The target is a KH domain-containing protein from Bdellovibrio bacteriovorus, possibly just one domain of it: MASESVKVIKVVRSSPAAKAESGAAPLADNITEIREKAREFLLSALQMLAPETPGIGVDVVIGEKTTQYVVRCPKEAIGRVIGQKGATIMSLRQVVGAIMGAAGSRAVIEIPYYPADK

The starting binder is a nanobody of 119 residues: QVQLVESGGGLVQAGGSLRLSCTASGRTSSLYSMAWFRQAPGKEREFLATVDLSSDTAYYMDSVKGRFTISRDKGKNTVYLQMDSLKPEDTAVYYCTAADKRRHVFEYWGQGTQVTVSS

Backbone model:
Amino acid sequence: MASESVKVIKVVRSSPAAKAESGAAPLADNITEIREKAREFLLSALQMLAPETPGIGVDVVIGEKTTQYVVRCPKEAIGRVIGQKGATIMSLRQVVGAIMGAAGSRAVIEIPYYPADK
Amino acid sequence: QVQLVESGGGLVQAGGSLRLSCTASGRTSSLYSMAWFRQAPGKEREFLATVDLSSDTAYYMDSVKGRFTISRDKGKNTVYLQMDSLKPEDTAVYYCTAADKRRHVFEYWGQGTQVTVSS
């Protein structure tokens, strides 16, 4: 029996006293693999949202407890990545954030800025 | 394997300009992007801009759009950050970084150059 966290869902109820020394969970042992898989997921999603768009890419910045995903996306495709009212990129941020958060890392997705059309 | 050296930082009054340089040496043929970050005291590093070295296409964050311009000298493996209309909020250590084609990770970092903007 390895040392394991309680897997009972009721854990949510049983730690109301957890003071917000928030986000201090240790990084997963396989964090390097998880970072790369999340990068590939994000890249694939972007390419599907903007098919046949050259220049789409995702690079990673590794911090102590953070992971930044730097998106390269040309102006003509950025609207499809952001989606109506930003809903698409917000959803991608939430999914990548959950994946990385489970591994003990805070994820940030950096999207290039293009000013509104003249 | 790759070394990055920043230069051009210093003290400048608000509204002024500085031009930062970052020169890459070593096995530079494997690099495909370079970027600028900055870090103010007590804050996390902030991504500012990146350039794709094959196309010279630059990408900027909103915080610096219109004031900062990234460019490069193809012949010298040097990337520049032209910083105009500087504000005291731009005070930070500015870092150059580069990503290798194989790993897609900004793994090479310079030691940083201090920029201080006074009123």

Numbering is sequential along each chain rather than by an antibody scheme. All structures and binding outcomes here are predictions from modeled interfaces, not measurements.

The site centers on the target's strands. The binder's CDR3 pairs backbone to backbone with target V60 and covers the greasy V61, I62 and V70 nearby. CDR1 hydrogen-bonds to target D59, while CDR2 gathers around target R72. The binder's framework also takes part, reaching the target's R106, E110 and the loop around Y113.

## Design 1: Y32S/T50D

Binder Y32 in CDR1 touches and hydrogen-bonds to target D59, and T50 in CDR2 rests against target R72. Predicted binding is much weaker than for the start, with no reliable pose. Losing the ring or burying an acid near target V70 could be responsible.

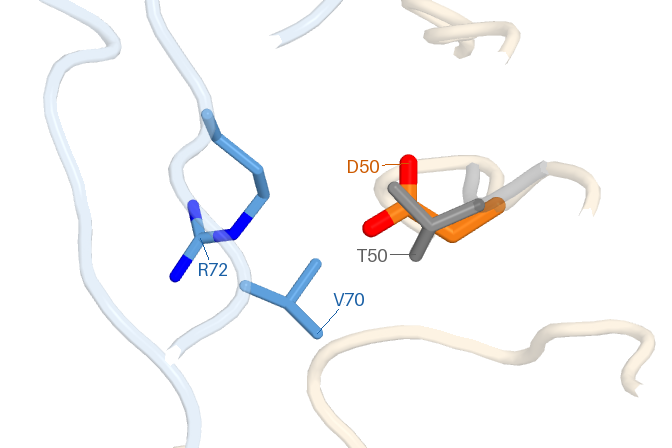
T50D is overlaid on the earlier pose near target V70 and R72, with the old side chain gray, the new one orange and target residues blue. The close-ups each come from a single predicted structure, whose polar contacts are dashed; some don't hold up in repeat predictions, and the text doesn't count them.

## Design 2: Y32F/T50S/Y59T/F106Y

Besides Y32 and T50, this changes binder Y59, which lies against target R72, C73 and P112, and F106, which covers target D59, V61 and V70. The set is predicted to diminish binding sharply. The model cannot place the binder with confidence, so no single edit can be blamed.

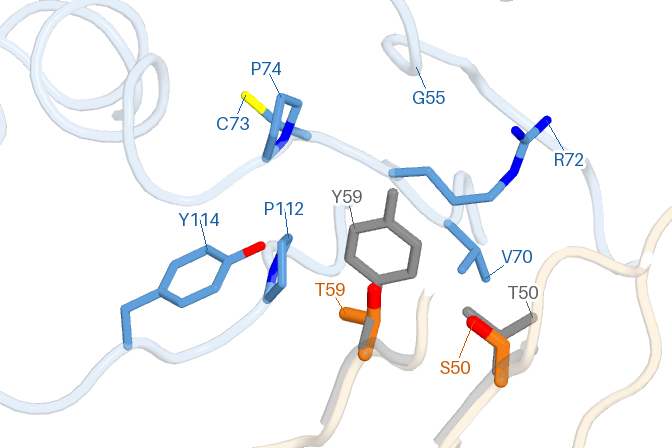
Y59T and T50S are overlaid on the earlier pose near target V70, R72 and P112.

## Design 3: H104R

Binder H104 in CDR3 leans on R39 in a target helix and makes a backbone hydrogen bond with target V60. Predicted affinity decreases. The arginine keeps both contacts but brings its positive charge close to R39, so repulsion is the likely cost.

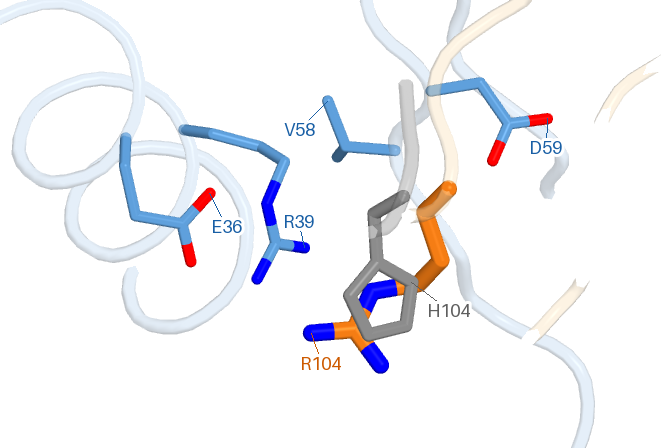
H104R is shown with target E36, R39, V58 and D59.

## Design 4: T50M/Y59W

In CDR2, T50 and Y59 both touch target R72, and Y59 also reaches target C73 and P112. Together the edits are predicted to boost binding, and this becomes the running best. M50 spans target V70 and R72, while W59 keeps R72 and P112 and trades C73 for Y113 and Y114. Broader nonpolar coverage may explain the gain, though neither edit is tested alone.

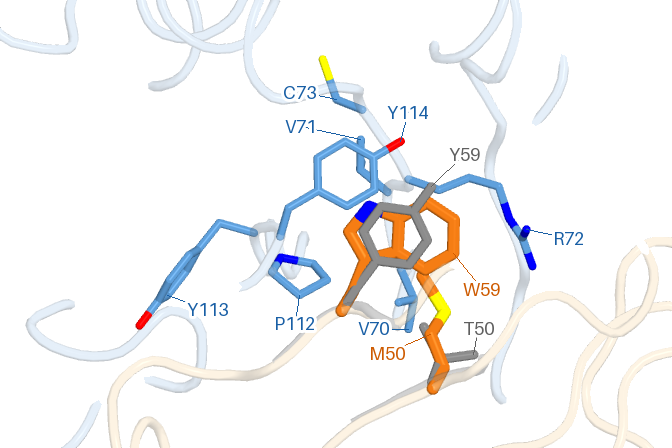
Y59W and T50M are shown near target V70, R72 and Y114, with the old binder overlaid on the new pose.

## Design 5: Y32P

In the running best, binder Y32 hydrogen-bonds to target D59 and touches target R72. The edit is predicted to be very harmful. Proline makes no lasting contact with the target, and its rigid backbone may also distort CDR1.

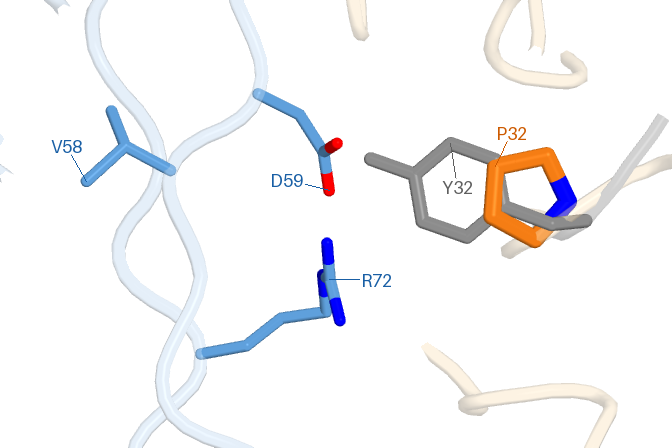
Y32P is shown with target V58, D59 and R72.

## Design 6: Y32H/F106W

Binder Y32 bridges target D59 and R72, while F106 covers target D59 and V61. Predicted binding is reduced. H32 keeps the hydrogen bond to D59 but lets go of R72. W106 reaches target V70 as binder M50 loses it, so the larger ring may simply displace a neighbor.

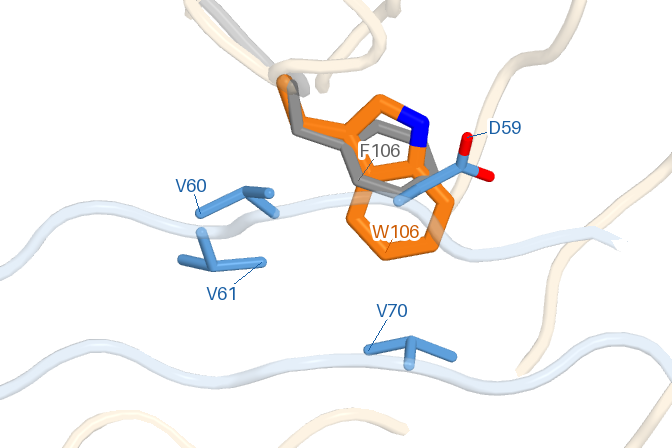
F106W is shown with target D59, V60, V61 and V70.

## Design 7: Y32Q/T57G/A58Y/W59Y

Binder Y32 again starts between target D59 and R72. In CDR2, T57 touches target Y114, A58 grazes target Y113 to P115, and W59 lies on target R72 and P112 to Y114. Predicted binding is improved, and all four edits enter the running best.

Q32 rests against R72 without the hydrogen bond to D59. G57 and Y58 only brush the target, and Y59 keeps the tryptophan's contacts except Y113. Binder D52, A99 and F106 gain contacts with target R72, D59 and V70, respectively, which suggests that the interface settles more snugly as a whole.

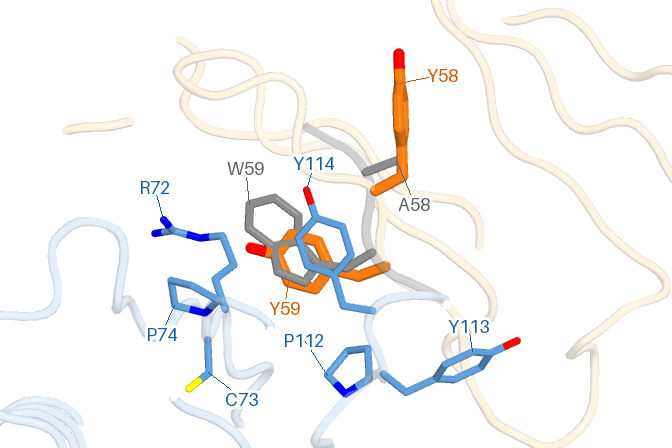
W59Y and A58Y are shown with target R72, P112, Y113 and Y114.

## Design 8: Q32W/Y58K

Binder Q32 touches target R72, and Y58 skims the target's Y113 loop. Predicted affinity decreases steeply. K58 stays peripheral, while W32 contacts R72 and hydrogen-bonds to target D59. However, binder D52 loses its close fit against R72 and A99 loses D59, perhaps crowded out by the tryptophan.

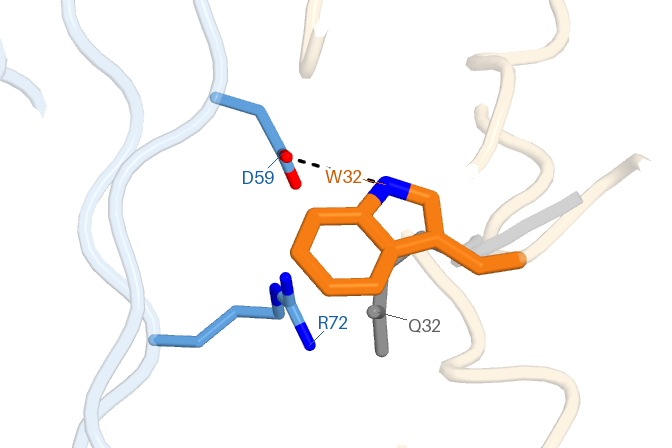
Q32W is shown with target D59 and R72.

## Design 9: Q32W/V105F

Binder Q32 sits against target R72, and V105 in CDR3 meets target I62. Predicted binding is far weaker, and no trustworthy pose emerges. Both side chains grow, so crowding is plausible but cannot be traced to either.

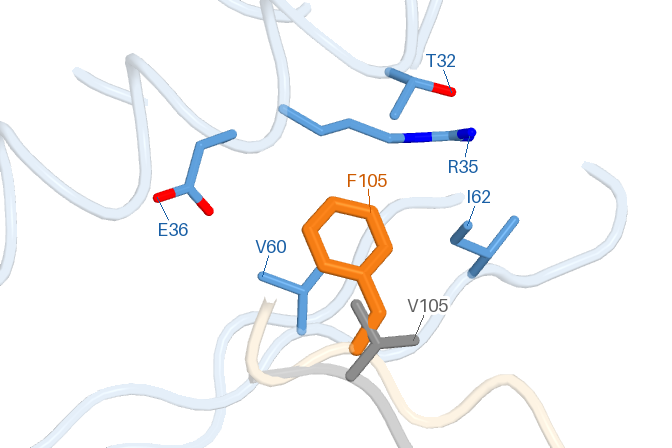
V105F is shown with target R35, E36, V60 and I62.

## Design 10: D52Q/Y58T/Y59E/A99R

Binder D52 forms a salt bridge with target R72, and Y59 covers target R72, P112 and Y114. Y58 is peripheral, and A99 touches target D59. The combination is predicted to be very harmful, leaving the pose uncertain. Removing both the acid at 52 and the ring at 59 may leave R72 poorly held.

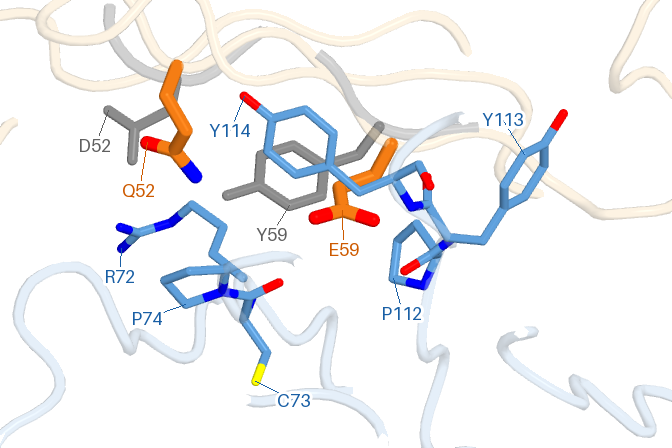
Y59E and D52Q are overlaid on the earlier pose near target R72, P112 and Y114.

## Design 11: H104R/F106Y

Binder H104 touches target R39, F106 covers target D59, V61 and V70, and both pair with the backbone of target V60. Predicted binding is greatly reduced, and the pose shifts. R104 now lies near two like charges, target R39 and R72. Y106 hydrogen-bonds to D59 but leaves V70. Repulsion and lost nonpolar contact probably outweigh the new bond.

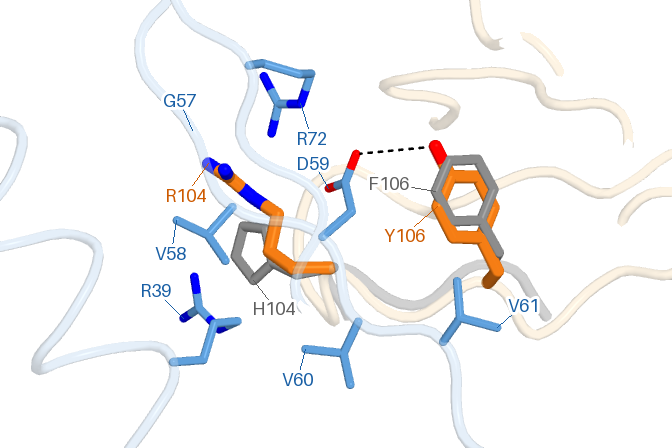
F106Y and H104R are shown with target R39, D59, V61 and R72.

## Design 12: M50T

Binder M50 touches target V70 and R72, and this edit restores the starting residue. Predicted binding is stronger, making this the running best. T50 touches only R72, but binder S33 gains a hydrogen bond to target D59, and Y59 gains one to the backbone of target G55. Although a few framework contacts are lost, the smaller side chain may let its present neighbors seat better.

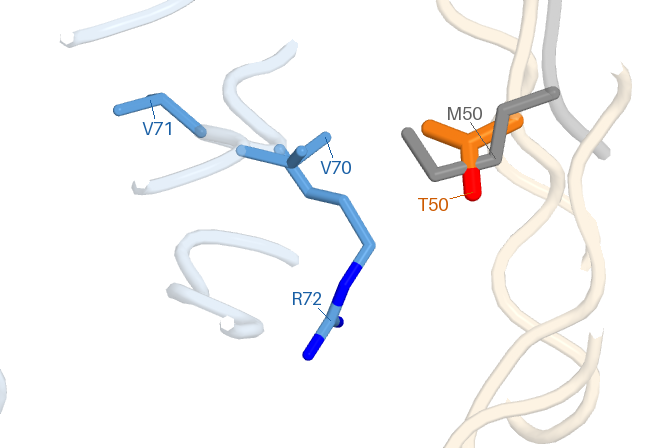
M50T is shown with target V70, V71 and R72.

## Design 13: Q32L

Binder Q32 lies against target R72. With leucine there, predicted affinity decreases. L32 still touches R72, and a framework hydrogen bond from binder T69 to target K118 disappears. A polar amide may suit these charged surroundings better, though the local contacts show no difference.

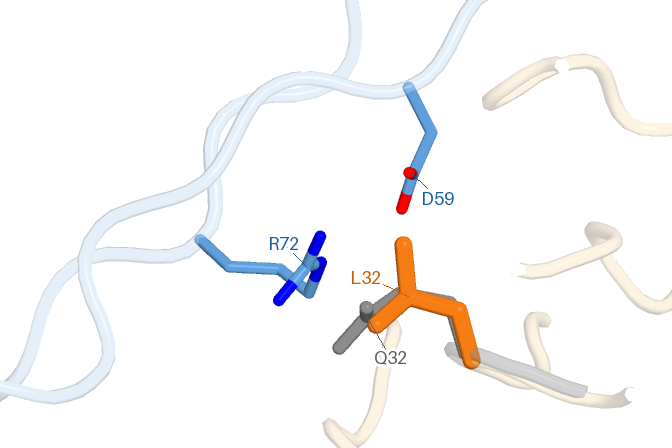
Q32L is shown near target D59 and R72, with the old binder overlaid on the new pose.

## Design 14: D52E/Y58I/Y59H/H104L

Binder D52 and Y59 flank target R72, Y58 grazes target Y114, and H104 now hydrogen-bonds to target R39. These edits are predicted to diminish binding greatly, and the model finds no convincing pose. Several polar contacts are disturbed at once, so the cause remains open.

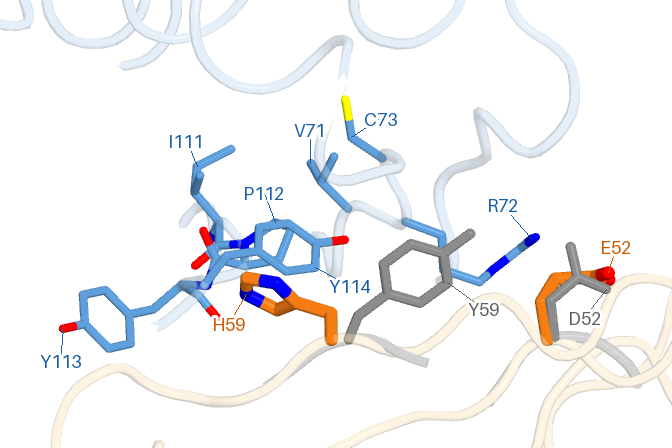
Y59H and D52E are overlaid on the earlier pose near target R72, P112 and Y114.

## Design 15: Q32Y

This returns binder Q32, which touches target R72, to the starting tyrosine. Predicted binding is much weaker. Y32 touches R72 but does not recover its bond to target D59, and binder Y59 and T69 lose their hydrogen bonds to target G55 and K118. With the current CDR2, the ring may nudge the binder out of position.

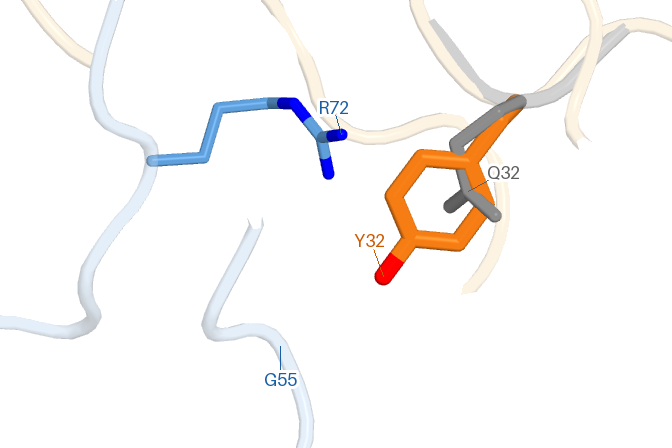
Q32Y is shown near target G55 and R72, with the old binder overlaid on the new pose.

## Design 16: G57L/F106Y

Binder G57 has no stable target contact, while F106 covers target D59, V61 and V70. The pair is predicted to be very harmful, and the binder docks differently. L57 lands around target V61 and I62, while Y106 moves to target E110, P112 and Y113. These contacts belong to another pose and probably fail to replace CDR3's original strand pairing.

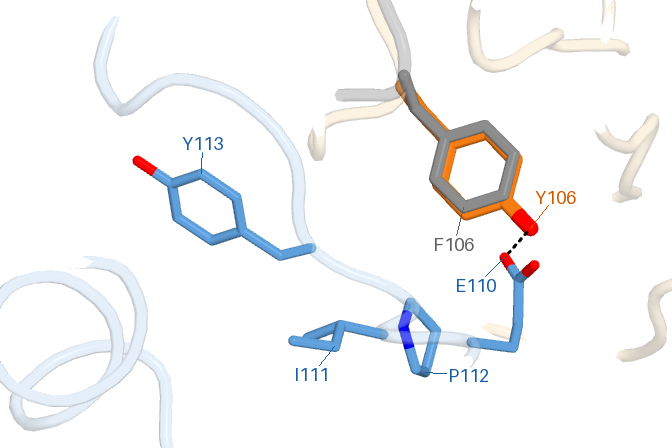
F106Y is shown near target E110, P112 and Y113, with the old binder overlaid on the new pose.

## Design 17: D52R

Binder D52 lies against target R72 and forms a salt bridge with it. Predicted affinity decreases sharply. R52 puts a positive charge beside R72, most likely turning attraction into repulsion.

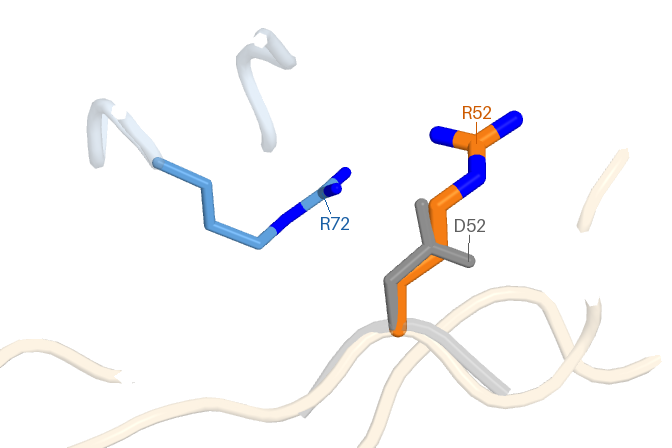
D52R is shown near target R72, with the old binder overlaid on the new pose.

## What the target wants

The overall best is design 12, which differs from the start by Y32Q/T57G/A58Y and has far stronger predicted binding, with a confidently modeled interface: QVQLVESGGGLVQAGGSLRLSCTASGRTSSLQSMAWFRQAPGKEREFLATVDLSSDGYYYMDSVKGRFTISRDKGKNTVYLQMDSLKPEDTAVYYCTAADKRRHVFEYWGQGTQVTVSS

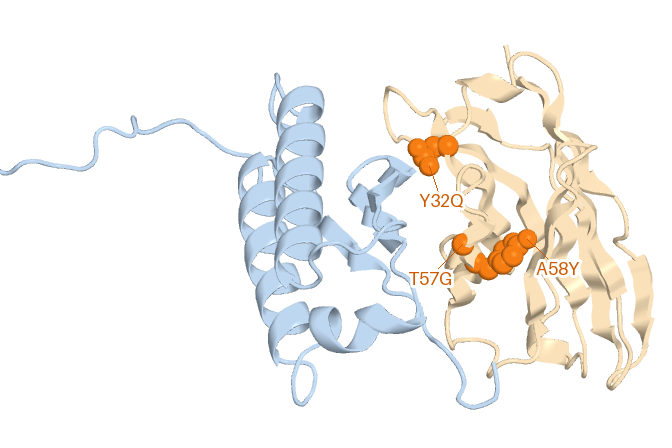
The final complex shows the target in pale blue, the binder in pale orange and side chains that differ from the start as orange spheres.

Around target R72, the predictions favor aspartate at binder position 52, an aromatic ring at 59, compact threonine at 50 and glutamine at 32. The last two preferences are established only in the later designs. Binder G57 and Y58 hardly contact the target, and their separate contributions are unknown.

Along the target's strand, the predictions favor keeping CDR3's backbone pairing with V60, with histidine at 104 facing target R39, valine at 105 against target I62, and phenylalanine at 106 over target V61 and V70. Binder S33 supplies a hydrogen bond to target D59. The framework contacts, including binder E44's salt bridge to target R106, remain in the final model but are never tested by an edit.

The predictions argue against positive charge at binder positions 52 and 104, and against proline, leucine or a large ring in place of Q32. Tyrosine and tryptophan at 106 also look unfavorable, although they appear only alongside other edits.